# Mutating a minibinder against a carboxymuconolactone decarboxylase family protein

The target is a carboxymuconolactone decarboxylase family protein from the Terrabacteria group. The site is mostly helical, a stretch of hydrophobic side chains bordered by charged and polar ones.

Target sequence: MTDISRLHRELIARVLGNDATAPLELRRAAFDNRGLDEPMRSLVDKVAVHSDAVTDEDVSAVRAAGLSEDQVFEIVVCAAIGQADRHHSCALVALAEATGEGRGGR

Starting binder, with 64 residues in three helices: MDIFLKALYILRKIFKKSGKFEEGYEYLKAAYNVLKRLFGSESPYVEELEEFIKEFEEYLKKNQ

A model of the two together, with the target as the first chain:
């Protein structure tokens, strides 16, 4: 549990931190799968919910909108991790502890 | 780039420790498919992700 809590905190710090090429607002929106404009919205939604539906056109549209390869990589990773965080809270149970300031009994 | 590959590695560790490999596999594979389209199969980053995916797939087979 504590080990998973550390890994989860490190995970969030990497994808939503300051060491990325994509703007934080964009990465957070991808992580949340919410608030994105097209063409990023379609790509991110597919990565999070229907990864088998991702097409070459989804990727090329985002590149044509001006995102570099590094930036697309970052938002894709954010999208995948965000969905995992939402759907597998027991695997990422430390999120509640990190946001709740150590409520061990509550 | 390298920071976000490590993020996927950390995600794998979390799902491995929690025993939820099937769900973790789907998210890693989703990222892999997009990255393969971006960088091609020859990219070192795609090759690393293939190793991550193979390890997950092998574990899933044994977990049956």
């Amino acid at each position: 549990m504590t080990d998973i809590s550390r890994l989860h905190r490190e995970l969030i710090a990497r994808v939503l931190g300051n060491d990325a090429t994509a703007p934080l607002e964009l990465r957070r929106a991808a992580f949340d799968n919410r608030g994105l404009d097209e063409p990023m919205r379609s790509l991110v939604d597919k990565v999070a919910v229907h990864s088998d539906a991702v097409t070459d056109e989804d990727v090329s549209a985002v590149r044509a909108a001006g995102l570099s390869e590094d930036q697309v990589f970052e938002i894709v990773v954010c999208a995948a991790i965000g969905q995992a965080d939402r759907h597998h809270s027991c695997a990422l149970v430390a999120l509640a502890e990190a946001t709740g300031e150590g409520r061990g009994g509550r | 780039m390298d920071i976000f590959l490590k993020a996927l590695y950390i995600l794998r560790k979390i799902f491995k420790k929690s025993g939820k490999f099937e769900e973790g596999y789907e998210y890693l594979k989703a990222a892999y498919n997009v990255l393969k389209r971006l960088f091609g199969s020859e990219s070192p980053y795609v090759e690393e992700l293939e190793e991550f995916i193979k390890e997950f797939e092998e574990y899933l087979k044994k977990n049956q």

All structures and binding effects here are computed predictions, not laboratory measurements. Each round mutates the baseline, the best binder so far.

## Round 1: Y27H

The binder's Y27, on helix 2, lies against target Q83, A84 and H88 and hydrogen-bonds to H88. In this binder, Y27H is predicted to leave binding about the same, so the baseline stays. Histidine keeps Q83 and A84 but loses H88, suggesting that contact is dispensable here.

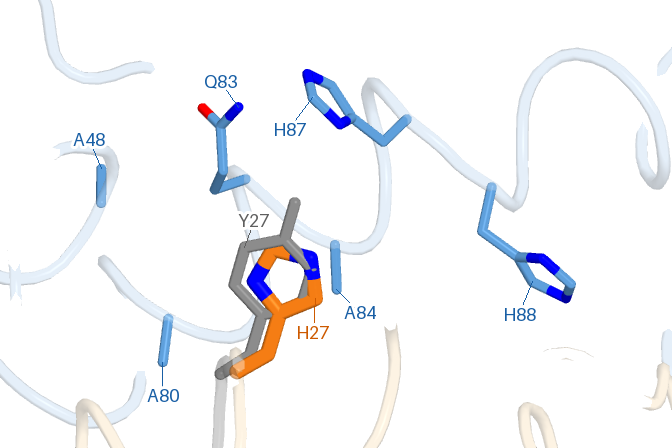
Y27H near target Q83, A84 and H88, with the old side chain gray, the new one orange and target residues blue. Only one of the repeated predictions is pictured each time, with dashes for its possible hydrogen bonds; a bond that most other predictions lack is treated as absent in the text.

## Round 2: I3P

I3, at the start of binder helix 1, touches target R14 and D19. Proline there tightens the modelled grip, and I3P enters the baseline. P3 keeps only D19, while binder L11 gains target I81. Proline suits a helix's first turn, so it may help by settling the helix.

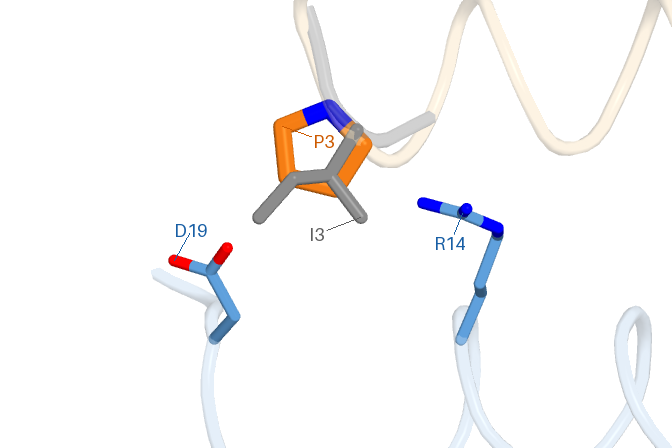
I3P beside target R14 and D19.

## Round 3: F4W/L11V

On binder helix 1, F4 sits among target V15, A20, R27, F73, E74 and V77, while L11 meets target L11 and I81. In silico, F4W/L11V looks like a downgrade and is dropped. Both positions keep their partners, and tryptophan adds C78 and a hydrogen bond to the D19 backbone. The larger ring may crowd its pocket, or valine may fill too little space.

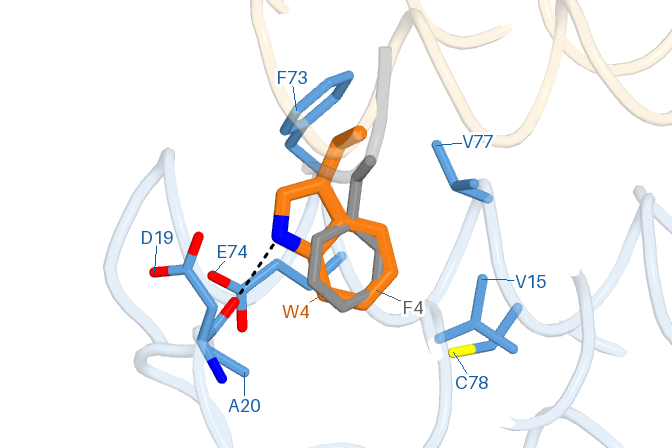
F4W among target V15, D19, A20, F73, E74, V77 and C78.

## Round 4: F39Y

F39, on binder helix 2, rests on target E69 and F73. The computed verdict on F39Y is strongly detrimental. Tyrosine keeps E69 and hydrogen-bonds to D70 but leaves F73, probably a poor exchange of aromatic packing for a bond that competes with water.

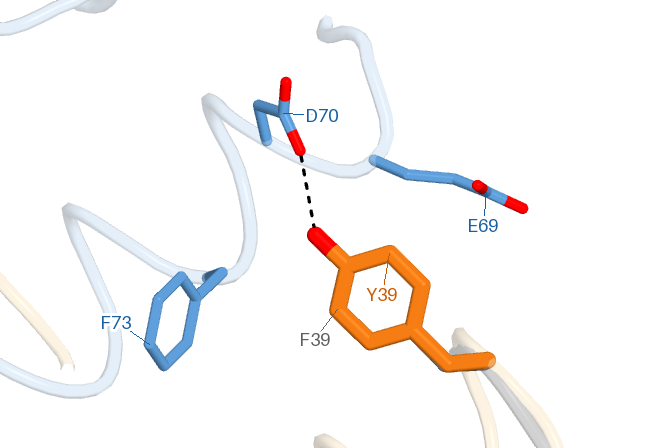
F39Y with target E69, D70 and F73.

## Round 5: Y27H

With P3 in place, binder Y27 touches target Q83 and A84. This time Y27H is predicted to reduce binding sharply. No reliable bound arrangement emerges, and the contacts do not explain the difference from round 1. Tolerance of histidine seems to depend on the background.

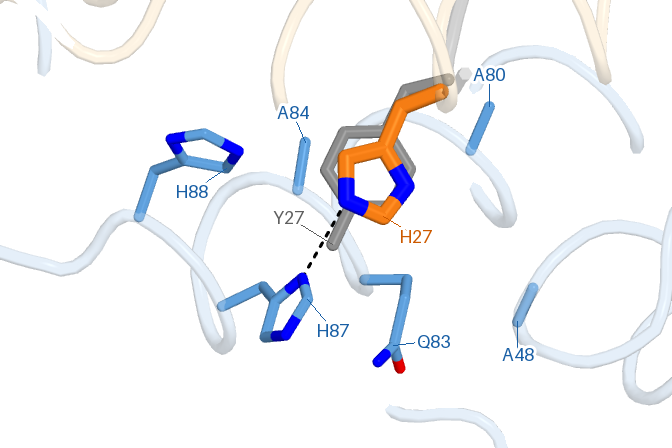
Y27H near target A80, Q83, A84, H87 and H88.

## Round 6: A7R

A7, on binder helix 1, only grazes target L11, R14, V15, V77 and I81. Arginine greatly loosens the predicted grip, and the complex cannot be placed with confidence. A long, charged side chain probably has no room in this largely hydrophobic space.

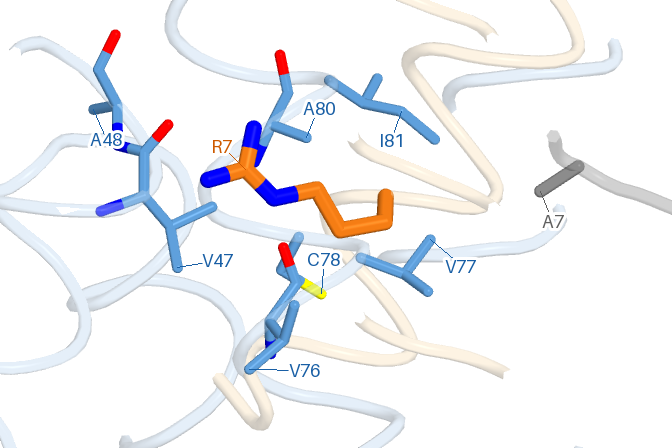
A7R laid onto the earlier design's pose, near target V76, V77, A80 and I81.

## Round 7: L8M

L8, on binder helix 1, lies against target V77. Modelled, L8M looks like a step down. Methionine still reaches V77, though binder L38 loses target F73. The contacts say little, but branched leucine may hold this spot more firmly than a flexible chain.

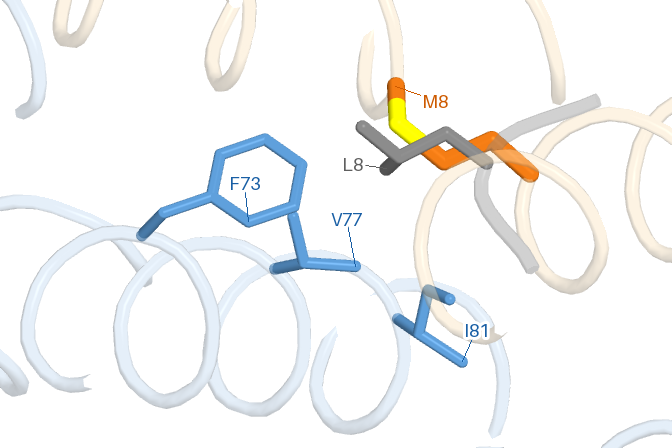
L8M with target F73, V77 and I81.

## Round 8: K17L

K17, late in binder helix 1, forms a salt bridge with target D3 and lies along I4 and L7. K17L is computed to be detrimental. Leucine retains only I4, and may simply be too hydrophobic for this polar edge.

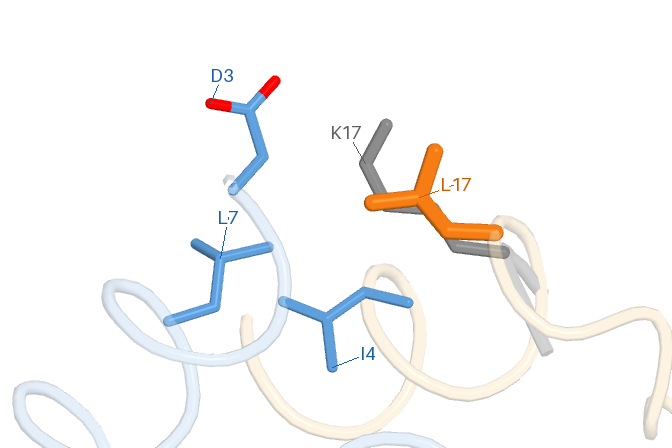
K17L beside target D3, I4 and L7.

## Round 9: A30K

A30, on binder helix 2, just brushes target V47 and S51. A30K reduces predicted binding. Lysine meets S51 and hydrogen-bonds to the A48 backbone, but binder L38 loses target E69 and F73. Accommodating it may shift the helix.

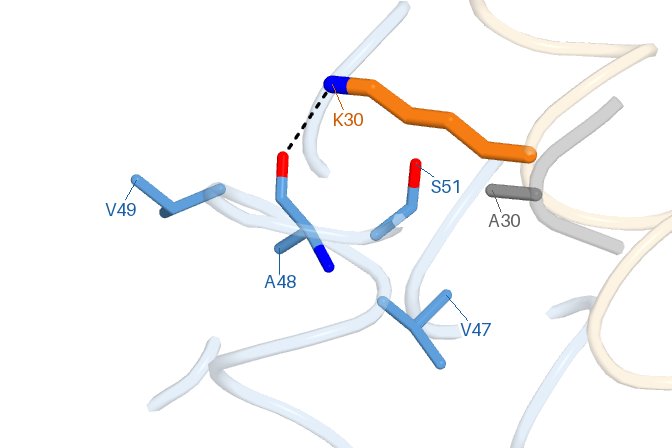
A30K near target V47, A48, V49 and S51.

## Round 10: F15N/S18E

Toward the end of binder helix 1, F15 contacts target A84 and H88, and S18 skims target I4. Together the mutations greatly weaken the modelled grip, leaving no dependable docking. Asparagine's poor helix propensity or glutamate's bulk and charge could be responsible.

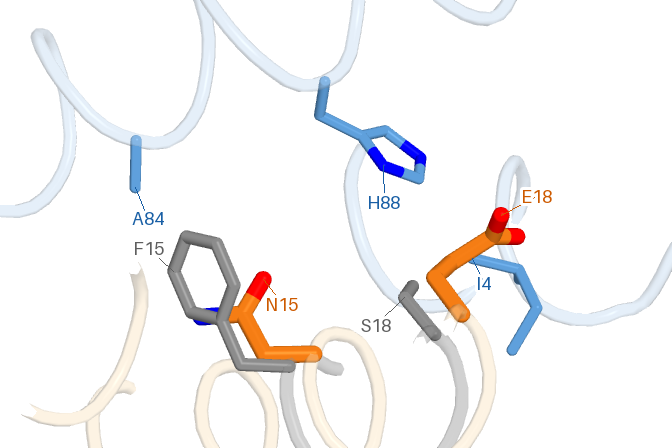
F15N/S18E with target I4, A84 and H88.

## Round 11: L11Y

Binder L11 meets target L11 and I81. In silico, L11Y looks like an upgrade, and it joins the baseline. Tyrosine keeps both partners and extends to A84. Its ring likely fills space between target helices that leucine leaves open.

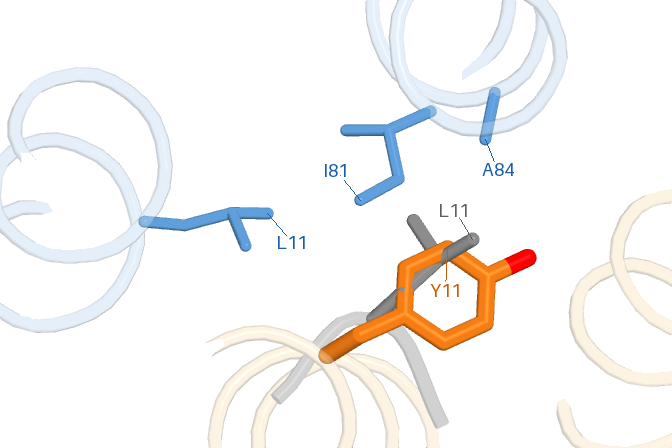
L11Y against target L11, I81 and A84.

## Round 12: A31I/L60I

A31, on binder helix 2, hardly reaches target V47, V76 and A80, while L60 on helix 3 has no lasting target contact. The pair is predicted to be strongly beneficial, and both are kept. I31 sits on V76, V77 and A80, and binder L8 gains target F73 and V77. I60 stays out of the interface. Filling a hydrophobic gap at 31 is the natural explanation, though neither mutation is tested alone.

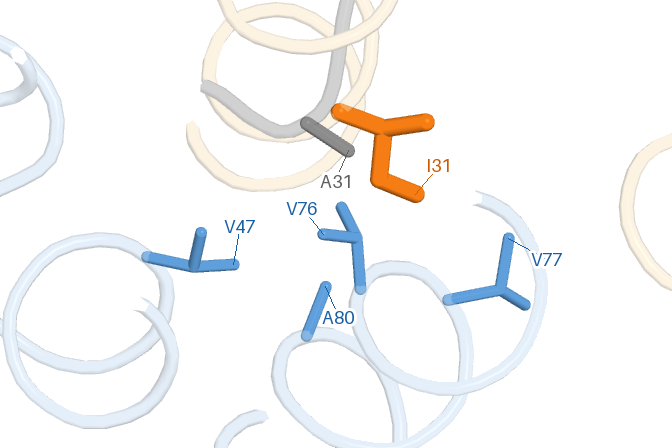
A31I with target V47, V76, V77 and A80.

## Round 13: I14V/Y27R

I14, on binder helix 1, contacts target L7, H8, L11 and L92. Binder Y27 now spans target A80, Q83, A84 and H88, hydrogen-bonding to H88. I14V/Y27R is predicted to cut binding sharply. Valine keeps only L7 and arginine only Q83, so lost packing at either position could account for it.

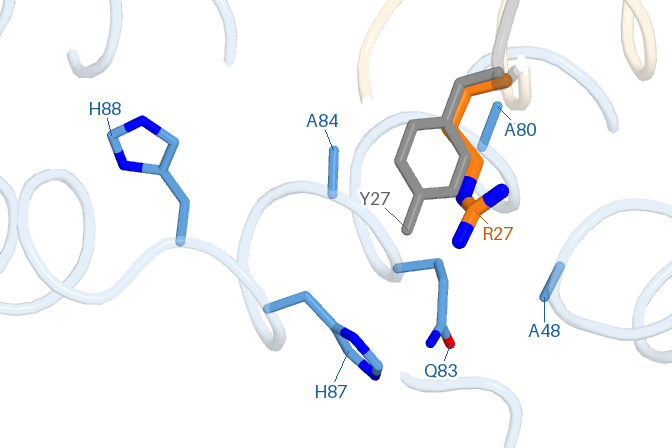
Y27R near target A80, Q83, A84, H87 and H88.

## Round 14: S18L

Binder S18 now touches target A91. Leucine loosens the computed grip considerably. It contacts I4 instead, and binder Y11 loses target L11. Together with round 10, this suggests that position 18 needs a small side chain.

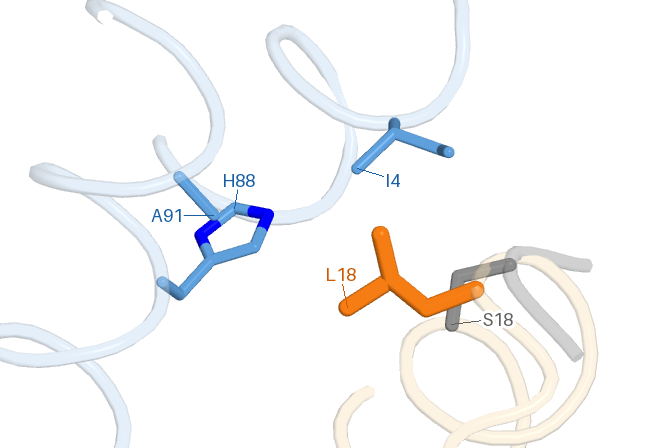
S18L with target I4, H88 and A91.

## Round 15: K6E/K17E/K20L

K6, on binder helix 1, lies against the like-charged target R14. Binder K17 pairs with target D3 and touches I4 and L7, and the binder's loop residue K20 meets target A91. In the model, the triple looks like a downgrade. E6 gains a salt bridge with R14, but E17 keeps only I4 and L20 merely grazes H88. The new charge pair apparently cannot offset the other changes.

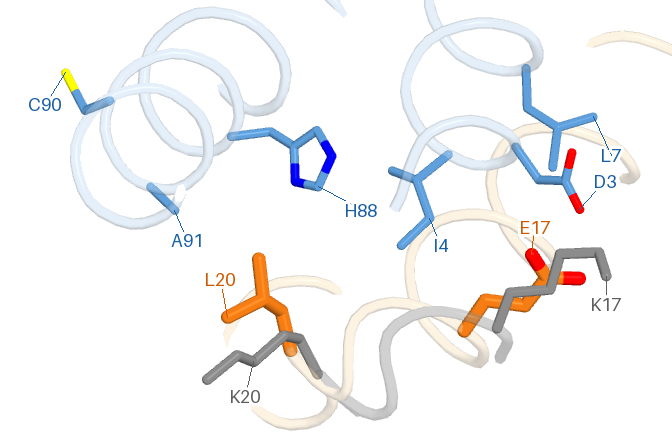
K17E and K20L near target D3, I4, L7, H88 and A91.

## Round 16: F15A/E26K/S43H

Binder F15 now rests on target A91 and L92, while E26 on helix 2 and S43 in a loop make no persistent target contact. The computed verdict is beneficial, and all three are carried forward. None of the new residues steadily touches the target, although binder Y11 regains target A84. The contacts leave the gain largely unexplained, but the ring at 15 is dispensable here.

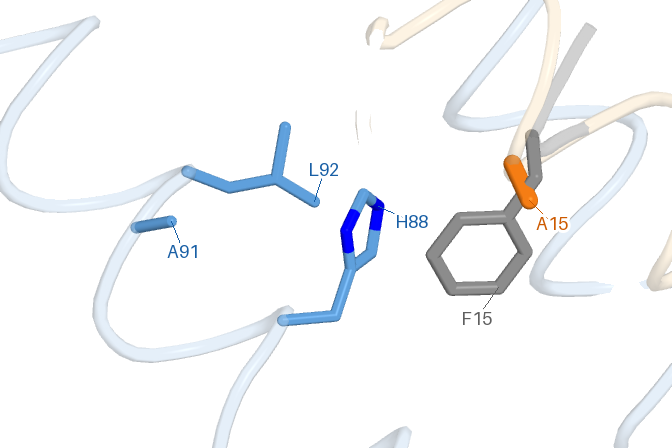
F15A beside target H88, A91 and L92.

## Round 17: F4Y/Y45F

Binder F4 sits among target V15, A20, F73, E74 and V77, and Y45 on binder helix 3 touches target F73. F4Y/Y45F is predicted to reduce binding greatly. Y4 adds C78 and hydrogen bonds to target R27 and the V15 backbone, while F45 keeps F73. Burying a hydroxyl at 4 may be costly, or the one removed at 45 may matter.

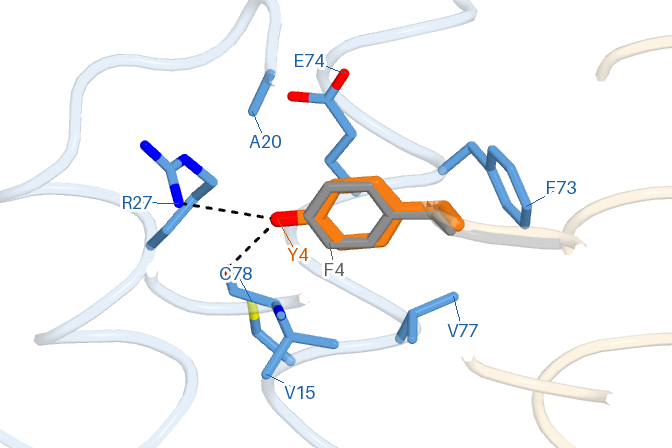
F4Y among target V15, A20, R27, F73, E74, V77 and C78.

## Round 18: K17E

Binder K17 still bridges to target D3 and touches I4 and L7. Glutamate leaves the modelled grip about as it was, and the baseline stands. E17 keeps only I4, so the salt bridge appears optional. That points toward K6E or K20L in round 15, although the baseline has since changed.

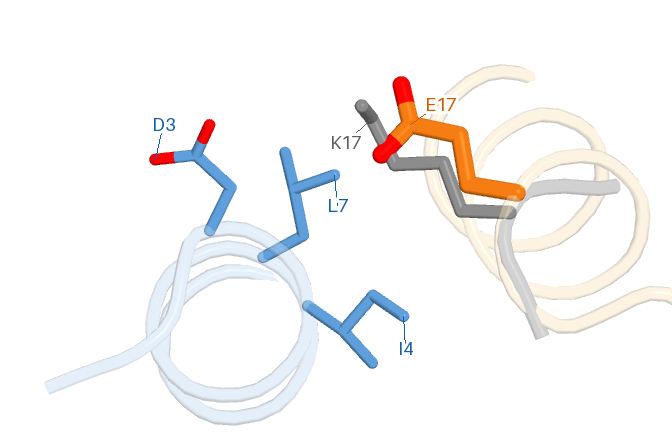
K17E beside target D3, I4 and L7.

## Round 19: F4H

Binder F4 remains among target V15, A20, F73, E74 and V77. In silico, F4H looks like a downgrade. Histidine touches the same residues, so its smaller, more polar ring probably suits the pocket less well.

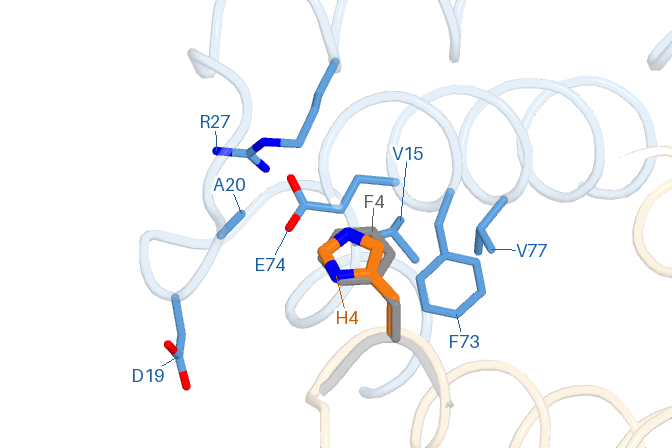
F4H among target V15, A20, F73, E74 and V77.

## The resulting design

The best design is the round 16 baseline, carrying I3P/L11Y/F15A/E26K/A31I/S43H/L60I. It is predicted to bind far better than the start, with a confidently modelled interface.

Final sequence: MDPFLKALYIYRKIAKKSGKFEEGYKYLKAIYNVLKRLFGSEHPYVEELEEFIKEFEEYIKKNQ

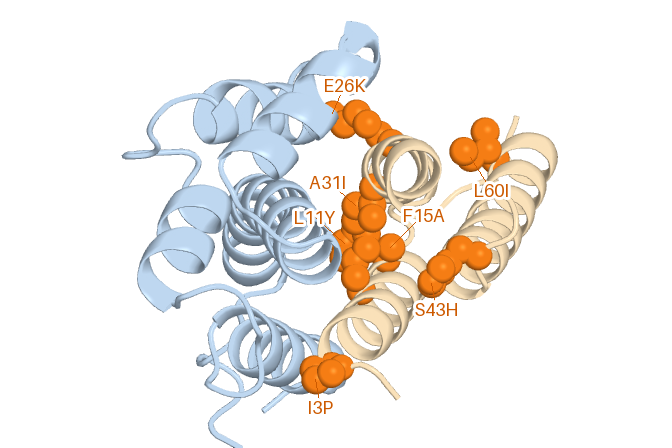
The whole final complex, with the target pale blue, the binder pale orange and side chains that differ from the start as orange spheres.

## What this target wants

The predictions favor close hydrophobic packing along the target helix bearing F73, V76, V77, A80, I81 and A84. On binder helix 1, that means phenylalanine at 4, leucine at 8 and tyrosine at 11, with proline at 3 starting the helix and I10 and I14 covering target L7 and L11. On helix 2, they favor tyrosine at 27, probably isoleucine at 31, and phenylalanine at 39, which joins binder L35, L38 and Y45 around target F73. Binder R37 retains a salt bridge to target D56, though it is never mutated.

Binder positions 7, 18 and 30 appear best kept small, and 17 accepts either charge better than leucine. The predictions argue against long, charged side chains in tight spaces and against making the rings at 4 and 39 more polar. New hydrogen bonds and salt bridges repeatedly appear in variants with weaker predicted binding, so they are no reason to give up a good hydrophobic fit.